Antibody Fv design against acyl-ACP:UDP-N-acetylglucosamine O-acyltransferase

A lone phenylalanine stands out at this site, among loops that carry isoleucines, methionines, glycines, a histidine and a few charged residues. The target is acyl-ACP:UDP-N-acetylglucosamine O-acyltransferase from Enterobacteriaceae, and the sequence may cover only part of the enzyme. None of these binders has been made or assayed, so every structure and binding effect is a computed prediction.

Target sequence: MTKVGSDNLLMINAHVAHDCTVGNRCILANNATLAGHVSVDDFAIIGGMTAVHQFCIIGAHVMVGGCSGVAQDVPPVCDCAG

Starting Fv: VH: QVQLVQSGAEVKKPGSSVKVSCKASGGSISKYLISWVRQAPGQGLEWMGGIIPAYIVENYAQKFQGRVTITADESTSTAYMELSSLRSEDTAVYYCARSLIERGEITEDNVWGQGTMVTVSS VL: QSVLTQPPSVSGAPGQRVTISCTGGNSIIDAGTKMHWYQQLPGAAPKLLIYGGNKRPSGVPDRFSGSQSGTSASLAITGLQADDEADYYCQSFVFGRFQIFFGGGTQLTVL

The two are predicted to dock like this:
């Protein structure tokens, strides 16, 4: 079962497949596509025309560039000095 | 030091469109939020919309939805705002601003253009 | 109802302290949303004065300070100077809506 939290922005043709978990305050930009069993944690951006491979986990505050293919987990962005 | 240089003042007739440019000199626009903000004479600041080019994401304030289009050309580091169906109440100074967003918030990396006066009159 | 509410004006004498309030007035602004402050001198573009509720950009004097509790924020200006006469705007960025909201602005007069 797919679960989508609160205050998310799912833009035109954004797709969330089966068994995904989307947290709160995320942005799925135009034509962003999550395959099955994807997790997107709070405050993440999935850029326009980006596809996320099944079973990937996108950590909190991650900003994924447009026209990307995500094939691995992306760890969260901490608030430590980068 | 980045500077945002906007195109010159314009005088427009009601019903027409205006397109204002905003060139980033000495820096990039790619991973930044580029906002357009207007200010009518004697009035406050009003956000119209913004774009982050690298993430292919843009949105607009509800008041301007359907009339405003914001675009960016990364090869020239230039953003554009086009406002259609102009009315006299669209007479304002139009600013562009470049903001770095980290962990969902504005940071100190923030710079504004000089403003572009758009006058709509018969 | 405005998303962000500021008093329309405040005044103070040179050397005094003034504060300017900014309150989130509807469900769009929540307690986790930080307020930012801009100064607009007469005839000039706005300039970032405070970000993240209470942080000063490089070059902003420490007599400008911000504080925030929940959806209410305050800008304090101590040692008031004639050059502080300007309009002050609070602003929020609501990330999950990709929306920026400005308060109505506060005109500071130095008497």
């Amino acid at each position: 079962m797919t679960k989508v939290g609160s205050d998310n922005l799912l833009m035109i043709n954004a797709h969330v497949a089966h068994d995904c978990t989307v947290g709160n305050r995320c942005i799925l930009a135009n034509n962003a596509t999550l395959a099955g069993h994807v997790s997107v944690d709070d405050f993440a951006i999935i850029g326009g025309m980006t596809a996320v491979h099944q079973f990937c986990i996108i950590g909190a505050h991650v900003m994924v560039g447009g026209c990307s293919g995500v094939a691995q987990d992306v760890p969260p962005v901490c608030d430590c000095a980068g | 030091q980045v500077q945002l240089v906007q195109s010159g003042a314009e005088v427009k007739k009601p019903g027409s469109s205006v397109k204002v440019s905003c060139k980033a000199s000495g820096g990039s626009i790619s991973k930044y939020l580029i906002s357009w903000v207007r200010q009518a004479p004697g009035q406050g600041l009003e956000w119209m919309g913004g774009i982050i080019p690298a993430y292919i994401v843009e949105n607009y304030a509800q008041k301007f939805q359907g009339r405003v289009t914001i675009t960016a050309d990364e090869s020239t580091s230039t953003a554009y705002m086009e406002l259609s169906s102009l009315r006299s109440e669209d007479t304002a100074v139009y600013y562009c601003a470049r903001s770095l967003i980290e962990r969902g918030e504005i940071t100190e990396d923030n710079v504004w253009g000089q403003g572009t006066m758009v006058t709509v009159s018969s | 109802q405005s998303v962000l509410t500021q008093p329309p004006s405040v005044s103070g004498a040179p050397g005094q302290r003034v504060t300017i309030s900014c309150t989130g007035g509807n469900s769009i602004i929540d307690a986790g949303t930080k307020m930012h402050w801009y100064q607009q001198l007469p005839g000039a573009a706005p300039k970032l004065l405070i970000y993240g509720g209470n942080k000063r950009p490089s070059g902003v004097p420490d007599r400008f300070s911000g504080s925030q509790s929940g959806t209410s924020a305050s800008l304090a200006i101590t040692g008031l100077q004639a050059d502080d006469e300007a309009d002050y705007y609070c602003q929020s960025f609501v990330f999950g809506r990709f929306q920026i909201f400005f308060g109505g602005g506060t005109q500071l007069t130095v008497l």

HC and LC mark the binder's heavy and light chains, and residues without either label belong to the target. Numbering runs sequentially along each chain and follows no antibody scheme.

In the starting model, CDR-H2 (HC A54 to HC V57) lies along the target's glycine-rich loops, making backbone hydrogen bonds with G48 and G66. HC R103 in CDR-H3 reaches H61 and the stretch from V77 to D79. LC F95 and LC F98 in CDR-L3 meet the hydrophobic patch of I27, F43 and I45, and LC D30 forms a salt bridge with R25. Each variant is compared with the working design, the best one up to that point.

Variant 1. HC Y55K replaces a tyrosine that rests against M63, V64 and G65 and shares a backbone hydrogen bond with G48. Predicted binding is weaker. The lysine keeps that bond, still touches M63 and adds a hydrogen bond to its backbone, but loses V64 and G65. A charged tip probably suits this uncharged surface poorly, and the mutation is dropped.

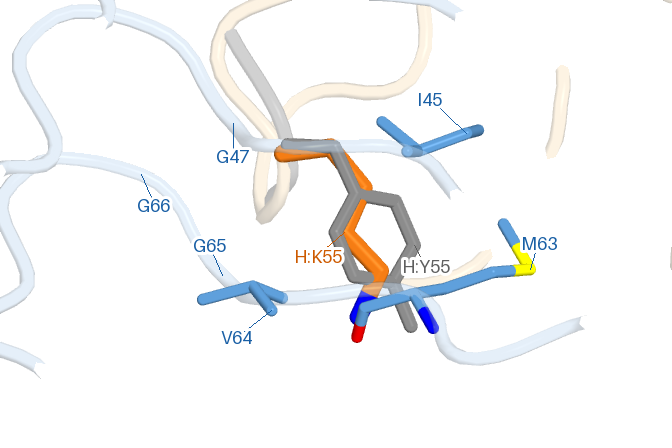
HC Y55K beside target M63, V64 and G65, with the old side chain in gray, the new one in orange and target residues in blue. Only one of the repeated predictions is pictured each time, with dashes for its possible hydrogen bonds; the text follows the consensus of the predictions, so the two can differ.

Variant 2. HC I56E puts an acid in place of the isoleucine lying over G48 and G66. The predicted effect is negative, so isoleucine stays. Glutamate only grazes A29, G48, G66 and C67; HC V57 also loses A29, and LC D30 ends up near the like charge of D7. Glycines leave flat backbone exposed, which a nonpolar side chain likely covers better than a carboxylate that needs water.

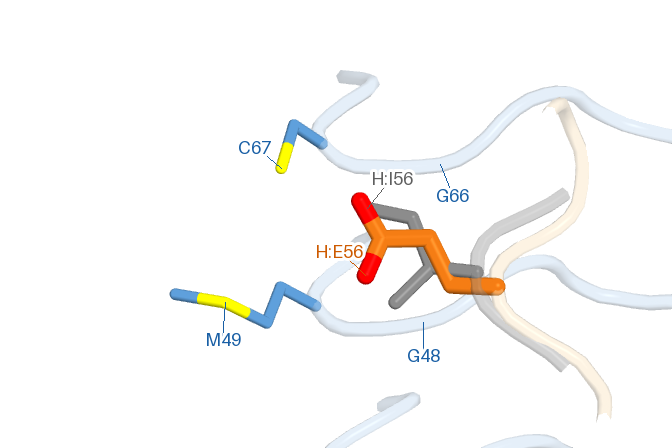
HC I56E with target G48, M49, G66 and C67.

Variant 3. HC I56L swaps the same isoleucine, over G48 and G66, for its isomer. Predicted binding is essentially unchanged. Leucine covers the same glycines, suggesting that nonpolar bulk matters more here than the exact branching. The working design keeps isoleucine.

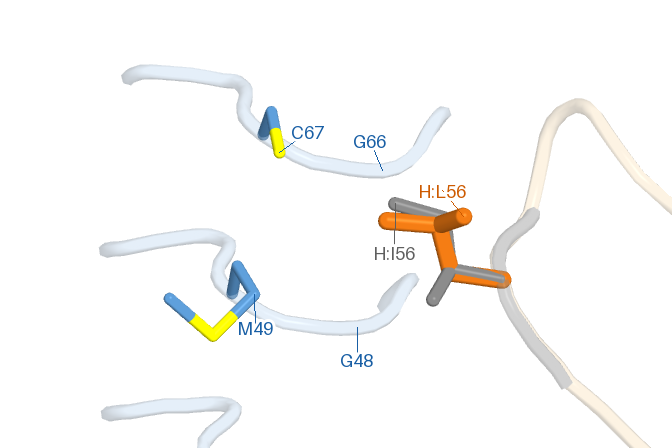
HC I56L near target G48 and G66.

Variant 4. HC A54V + I56G + N59P alters the alanine whose backbone bonds to G66, the isoleucine over G48 and G66, and an asparagine that just brushes L9. This variant is predicted to bind far more weakly and is set aside. The model cannot place it reliably on the target. Lost nonpolar cover or a reshaped CDR-H2 could be responsible, but the mutations cannot be judged separately.

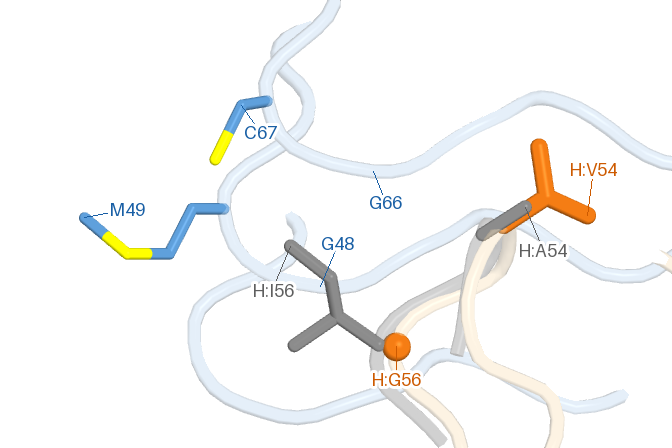
HC A54V + I56G with target G48, M49, G66 and C67.

Variant 5. LC F95K exchanges the ring that sits against I27, F43 and I45 for a flexible, charged chain. Predicted binding is much weaker, and phenylalanine stays. No dependable bound structure emerges, though burying a charge in this hydrophobic patch, close to R25, would plausibly be costly.

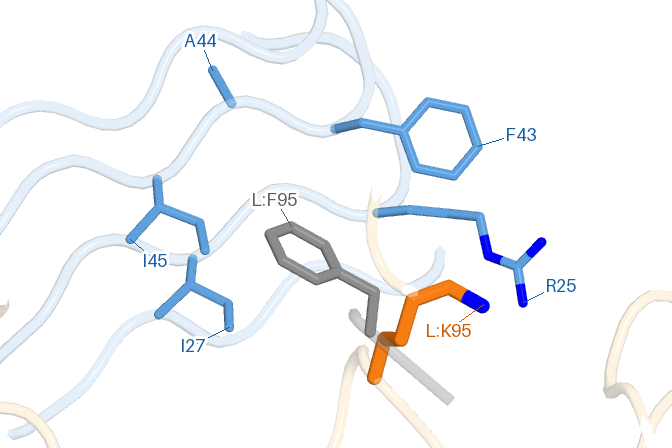
LC F95K with target R25, I27, F43 and I45.

Variant 6. LC F95S puts a small, neutral residue in place of that ring on I27, F43 and I45. The predicted effect is strongly negative, and the mutation is not kept. The binding position is again uncertain. Since serine carries no charge, the loss of the large nonpolar ring is the likely cause shared with variant 5.

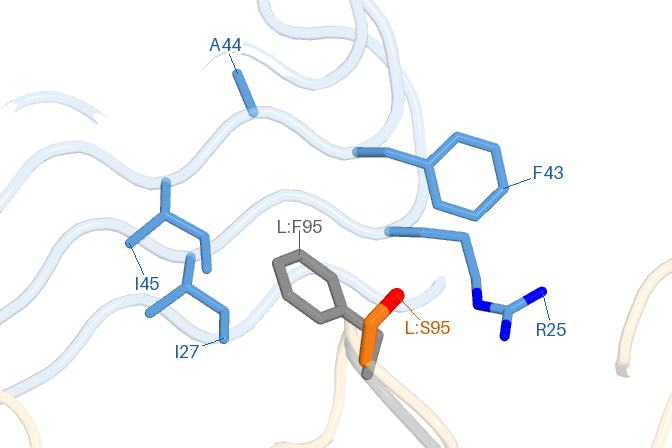
LC F95S facing target I27, F43 and I45.

Variant 7. HC G104S adds a side chain to a CDR-H3 glycine that has only a glancing contact with H61. The variant is predicted to bind more tightly and becomes the working design. Serine hydrogen-bonds to H61 and to the backbone of F43, and also nestles against F43. Elsewhere, HC R103 gains a backbone hydrogen bond to H61, HC I56 reaches C67 and HC V57 reaches I45. A small hydroxyl group seems well sized to engage polar partners that glycine leaves unused.

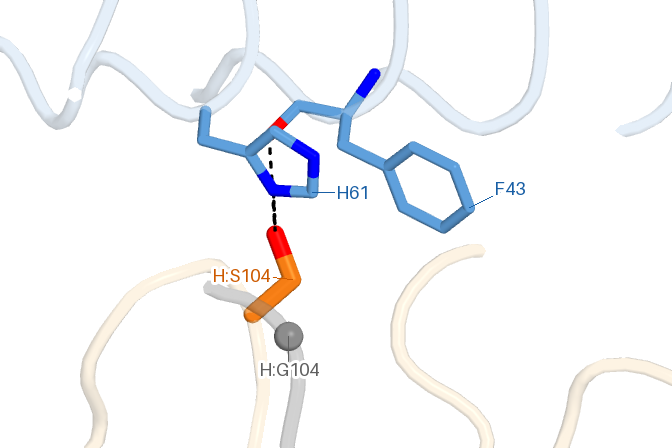
HC G104S with target F43 and H61.

Variant 8. LC F98G removes the ring that leans on I27. Predicted binding becomes far weaker, so the working design stands. Glycine merely skims L9, while on the other chain HC I56 loses C67 and HC V57 loses A29. Having no side chain here may both leave a gap and loosen CDR-L3, shifting how the whole Fv sits.

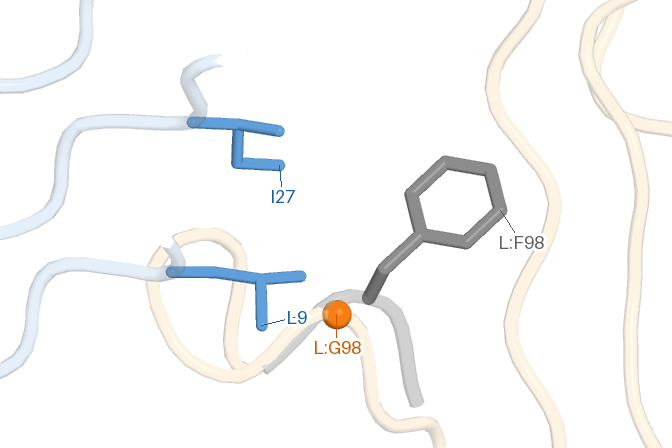
LC F98G with target L9 and I27.

Variant 9. HC S104G + LC F95H + LC F98L reverts the serine bonded to F43 and H61, and replaces both the ring on I27, F43 and I45 and the ring on I27 alone. The combined predicted effect is large and negative, and nothing carries forward. There is no trustworthy model of the complex. The reversion gives up the gain of variant 7, and histidine is rather polar for the patch, but each mutation's share is unknown.

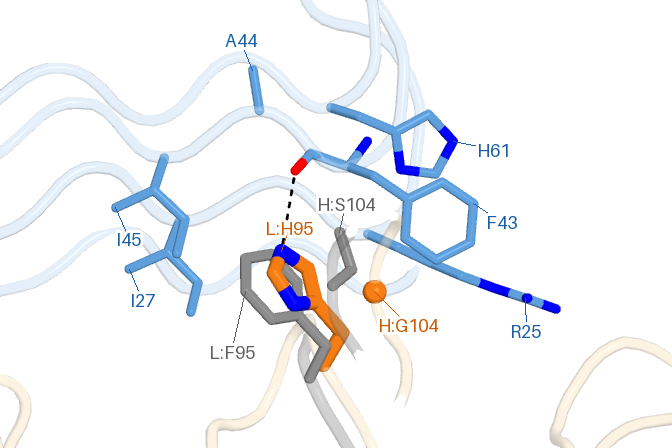
HC S104G + LC F95H with target I27, F43, I45 and H61.

Variant 10. LC F95Y adds a hydroxyl to the ring contacting I27, F43 and I45. This variant is predicted to bind more weakly and is not adopted. Tyrosine retains those contacts and even hydrogen-bonds to the backbone of F43, but HC V57 loses I45 and LC D30 comes close to D7. Accommodating the hydroxyl may displace the Fv enough to outweigh the new bond.

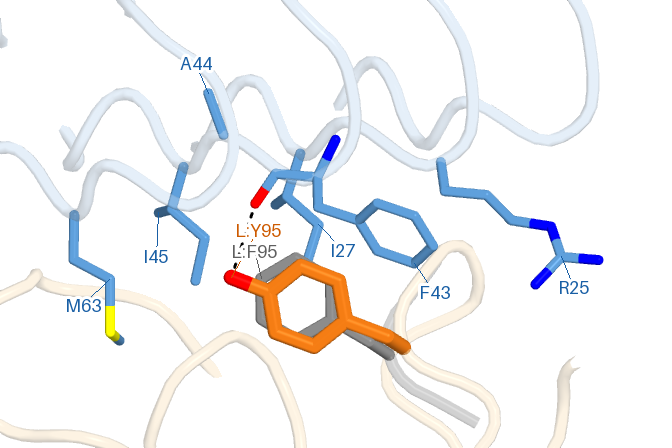
LC F95Y against target I27, F43 and I45.

Variant 11. HC I52L changes a CDR-H2 isoleucine that is only marginally in contact with M63. Predicted binding is stronger, and the leucine joins HC S104 in the working design. It touches I45 and M63 only lightly, while HC I56 loses C67 and HC V57 loses A29 and I45. The contacts do not explain the gain.

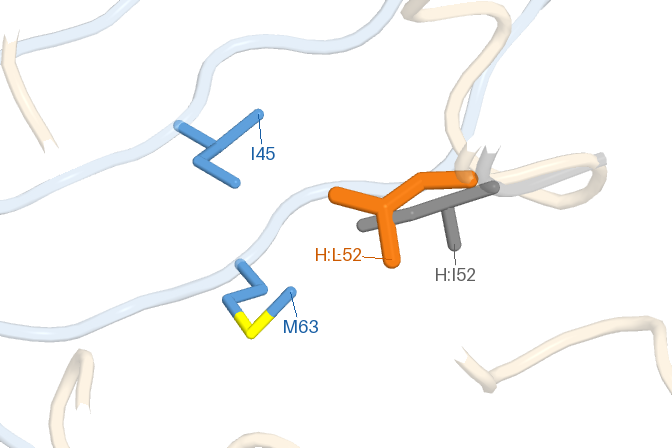
HC I52L near target I45 and M63.

Variant 12. HC R103W + LC F95I + LC G96E replaces the arginine that hydrogen-bonds to H61 and the V77 backbone and lies along C78 and D79. It also changes the ring on I27, F43 and I45, and a glycine loosely bordering D7 to L9, R25 and C26. The variant is predicted to bind much more weakly and is discarded. Tryptophan touches H61 and V77 without hydrogen bonds, isoleucine misses I27, and HC S104 loses its bond to the F43 backbone. Glutamate forms a salt bridge with R25 and HC L52 settles against M63, but these gains apparently cannot offset the combined losses.

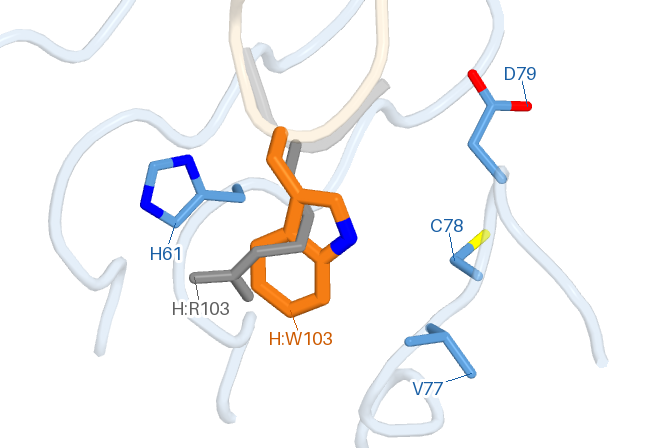
HC R103W with target H61, V77, C78 and D79.

Variant 13. HC L52Y + I56E + S104Y changes the leucine at the edge of I45 and M63, the isoleucine over G48 and G66, and the serine bonded to F43 and H61. Predicted binding is far weaker, leaving the working design as it is. The model finds no convincing placement. HC I56E is already unfavorable alone in variant 2, and the tyrosines may add crowding, though neither is tried by itself.

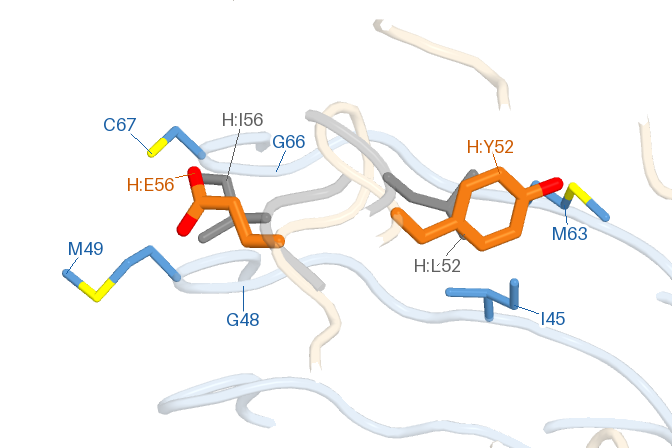
HC L52Y + I56E with target I45, G48, M63 and G66.

Variant 14. HC Y55Q + LC G96W + LC F98L replaces the tyrosine along M63 to G65, the glycine loosely facing D7 and R25, and the ring on I27. The predicted effect is positive, and all three mutations enter the working design. Glutamine keeps the G48 backbone bond and fits against I45, G47 and M63. Tryptophan spreads across D7, R25 and F43, while leucine only brushes L9 and I27. HC L52 now rests on M63, and HC I56 trades G48 for M49 and C67. The added tryptophan surface and the glutamine's fit are both plausible contributors, but neither is isolated.

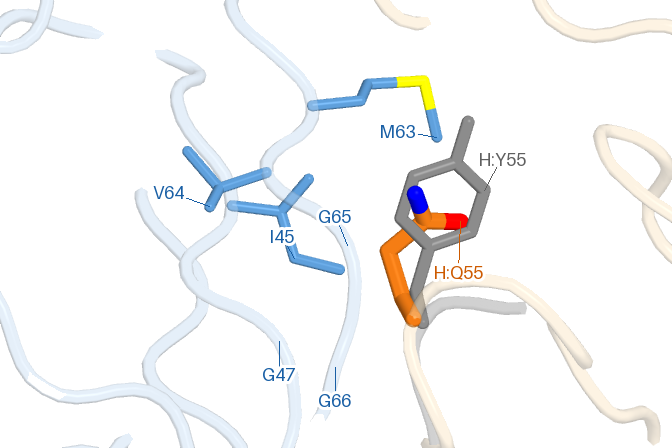
HC Y55Q with target I45, G47, M63, V64 and G65.

Variant 15. HC Q55V shortens the side chain lying against I45, G47 and M63. The result is predicted to bind more weakly, so glutamine stays. Valine preserves the G48 backbone bond and the contacts with I45 and M63, but misses G47, and HC I56 loses C67. Together with variant 1, this suggests that the position prefers a longer, uncharged side chain.

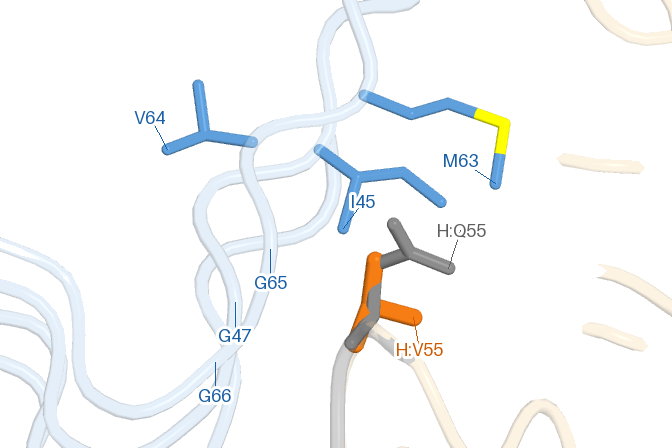
HC Q55V with target I45, G47 and M63.

The best design is variant 14, which differs from the start by HC I52L + Y55Q + G104S and LC G96W + F98L. Its predicted binding is far stronger than that of the starting Fv, and its interface is modelled with confidence.

Final Fv: VH: QVQLVQSGAEVKKPGSSVKVSCKASGGSISKYLISWVRQAPGQGLEWMGGILPAQIVENYAQKFQGRVTITADESTSTAYMELSSLRSEDTAVYYCARSLIERSEITEDNVWGQGTMVTVSS VL: QSVLTQPPSVSGAPGQRVTISCTGGNSIIDAGTKMHWYQQLPGAAPKLLIYGGNKRPSGVPDRFSGSQSGTSASLAITGLQADDEADYYCQSFVFWRLQIFFGGGTQLTVL

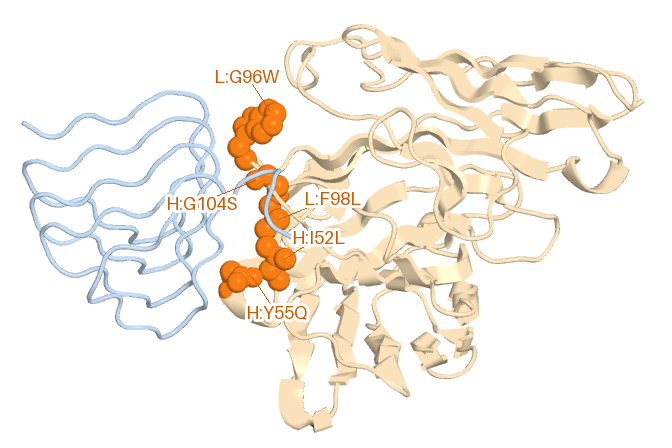
The whole final complex, with the target in pale blue, the binder in pale orange and the side chains that differ from the start as orange spheres.

For this target, the predictions favor phenylalanine at LC 95 on the I27, F43 and I45 patch; lysine, serine and even tyrosine do worse. Around H61 they favor serine at HC 104, next to an HC R103 that bonds to H61 and the V77 backbone, although the arginine is never changed alone. Along the glycine-rich loops, the best model keeps backbone bonds from HC 54 to G66 and from HC 55 to G48. The preferred side chains there are leucine at HC 52, a long neutral one such as glutamine at HC 55, and isoleucine or leucine at HC 56.

Near R25, the best model retains the LC D30 salt bridge and places tryptophan at LC 96. Leucine at LC 98 is acceptable in that combination, and both are supported only as part of it. The predictions argue against glycine at LC 98, lysine at HC 55 and glutamate at HC 56, and against giving up a good nonpolar fit for an extra hydrogen bond or salt bridge.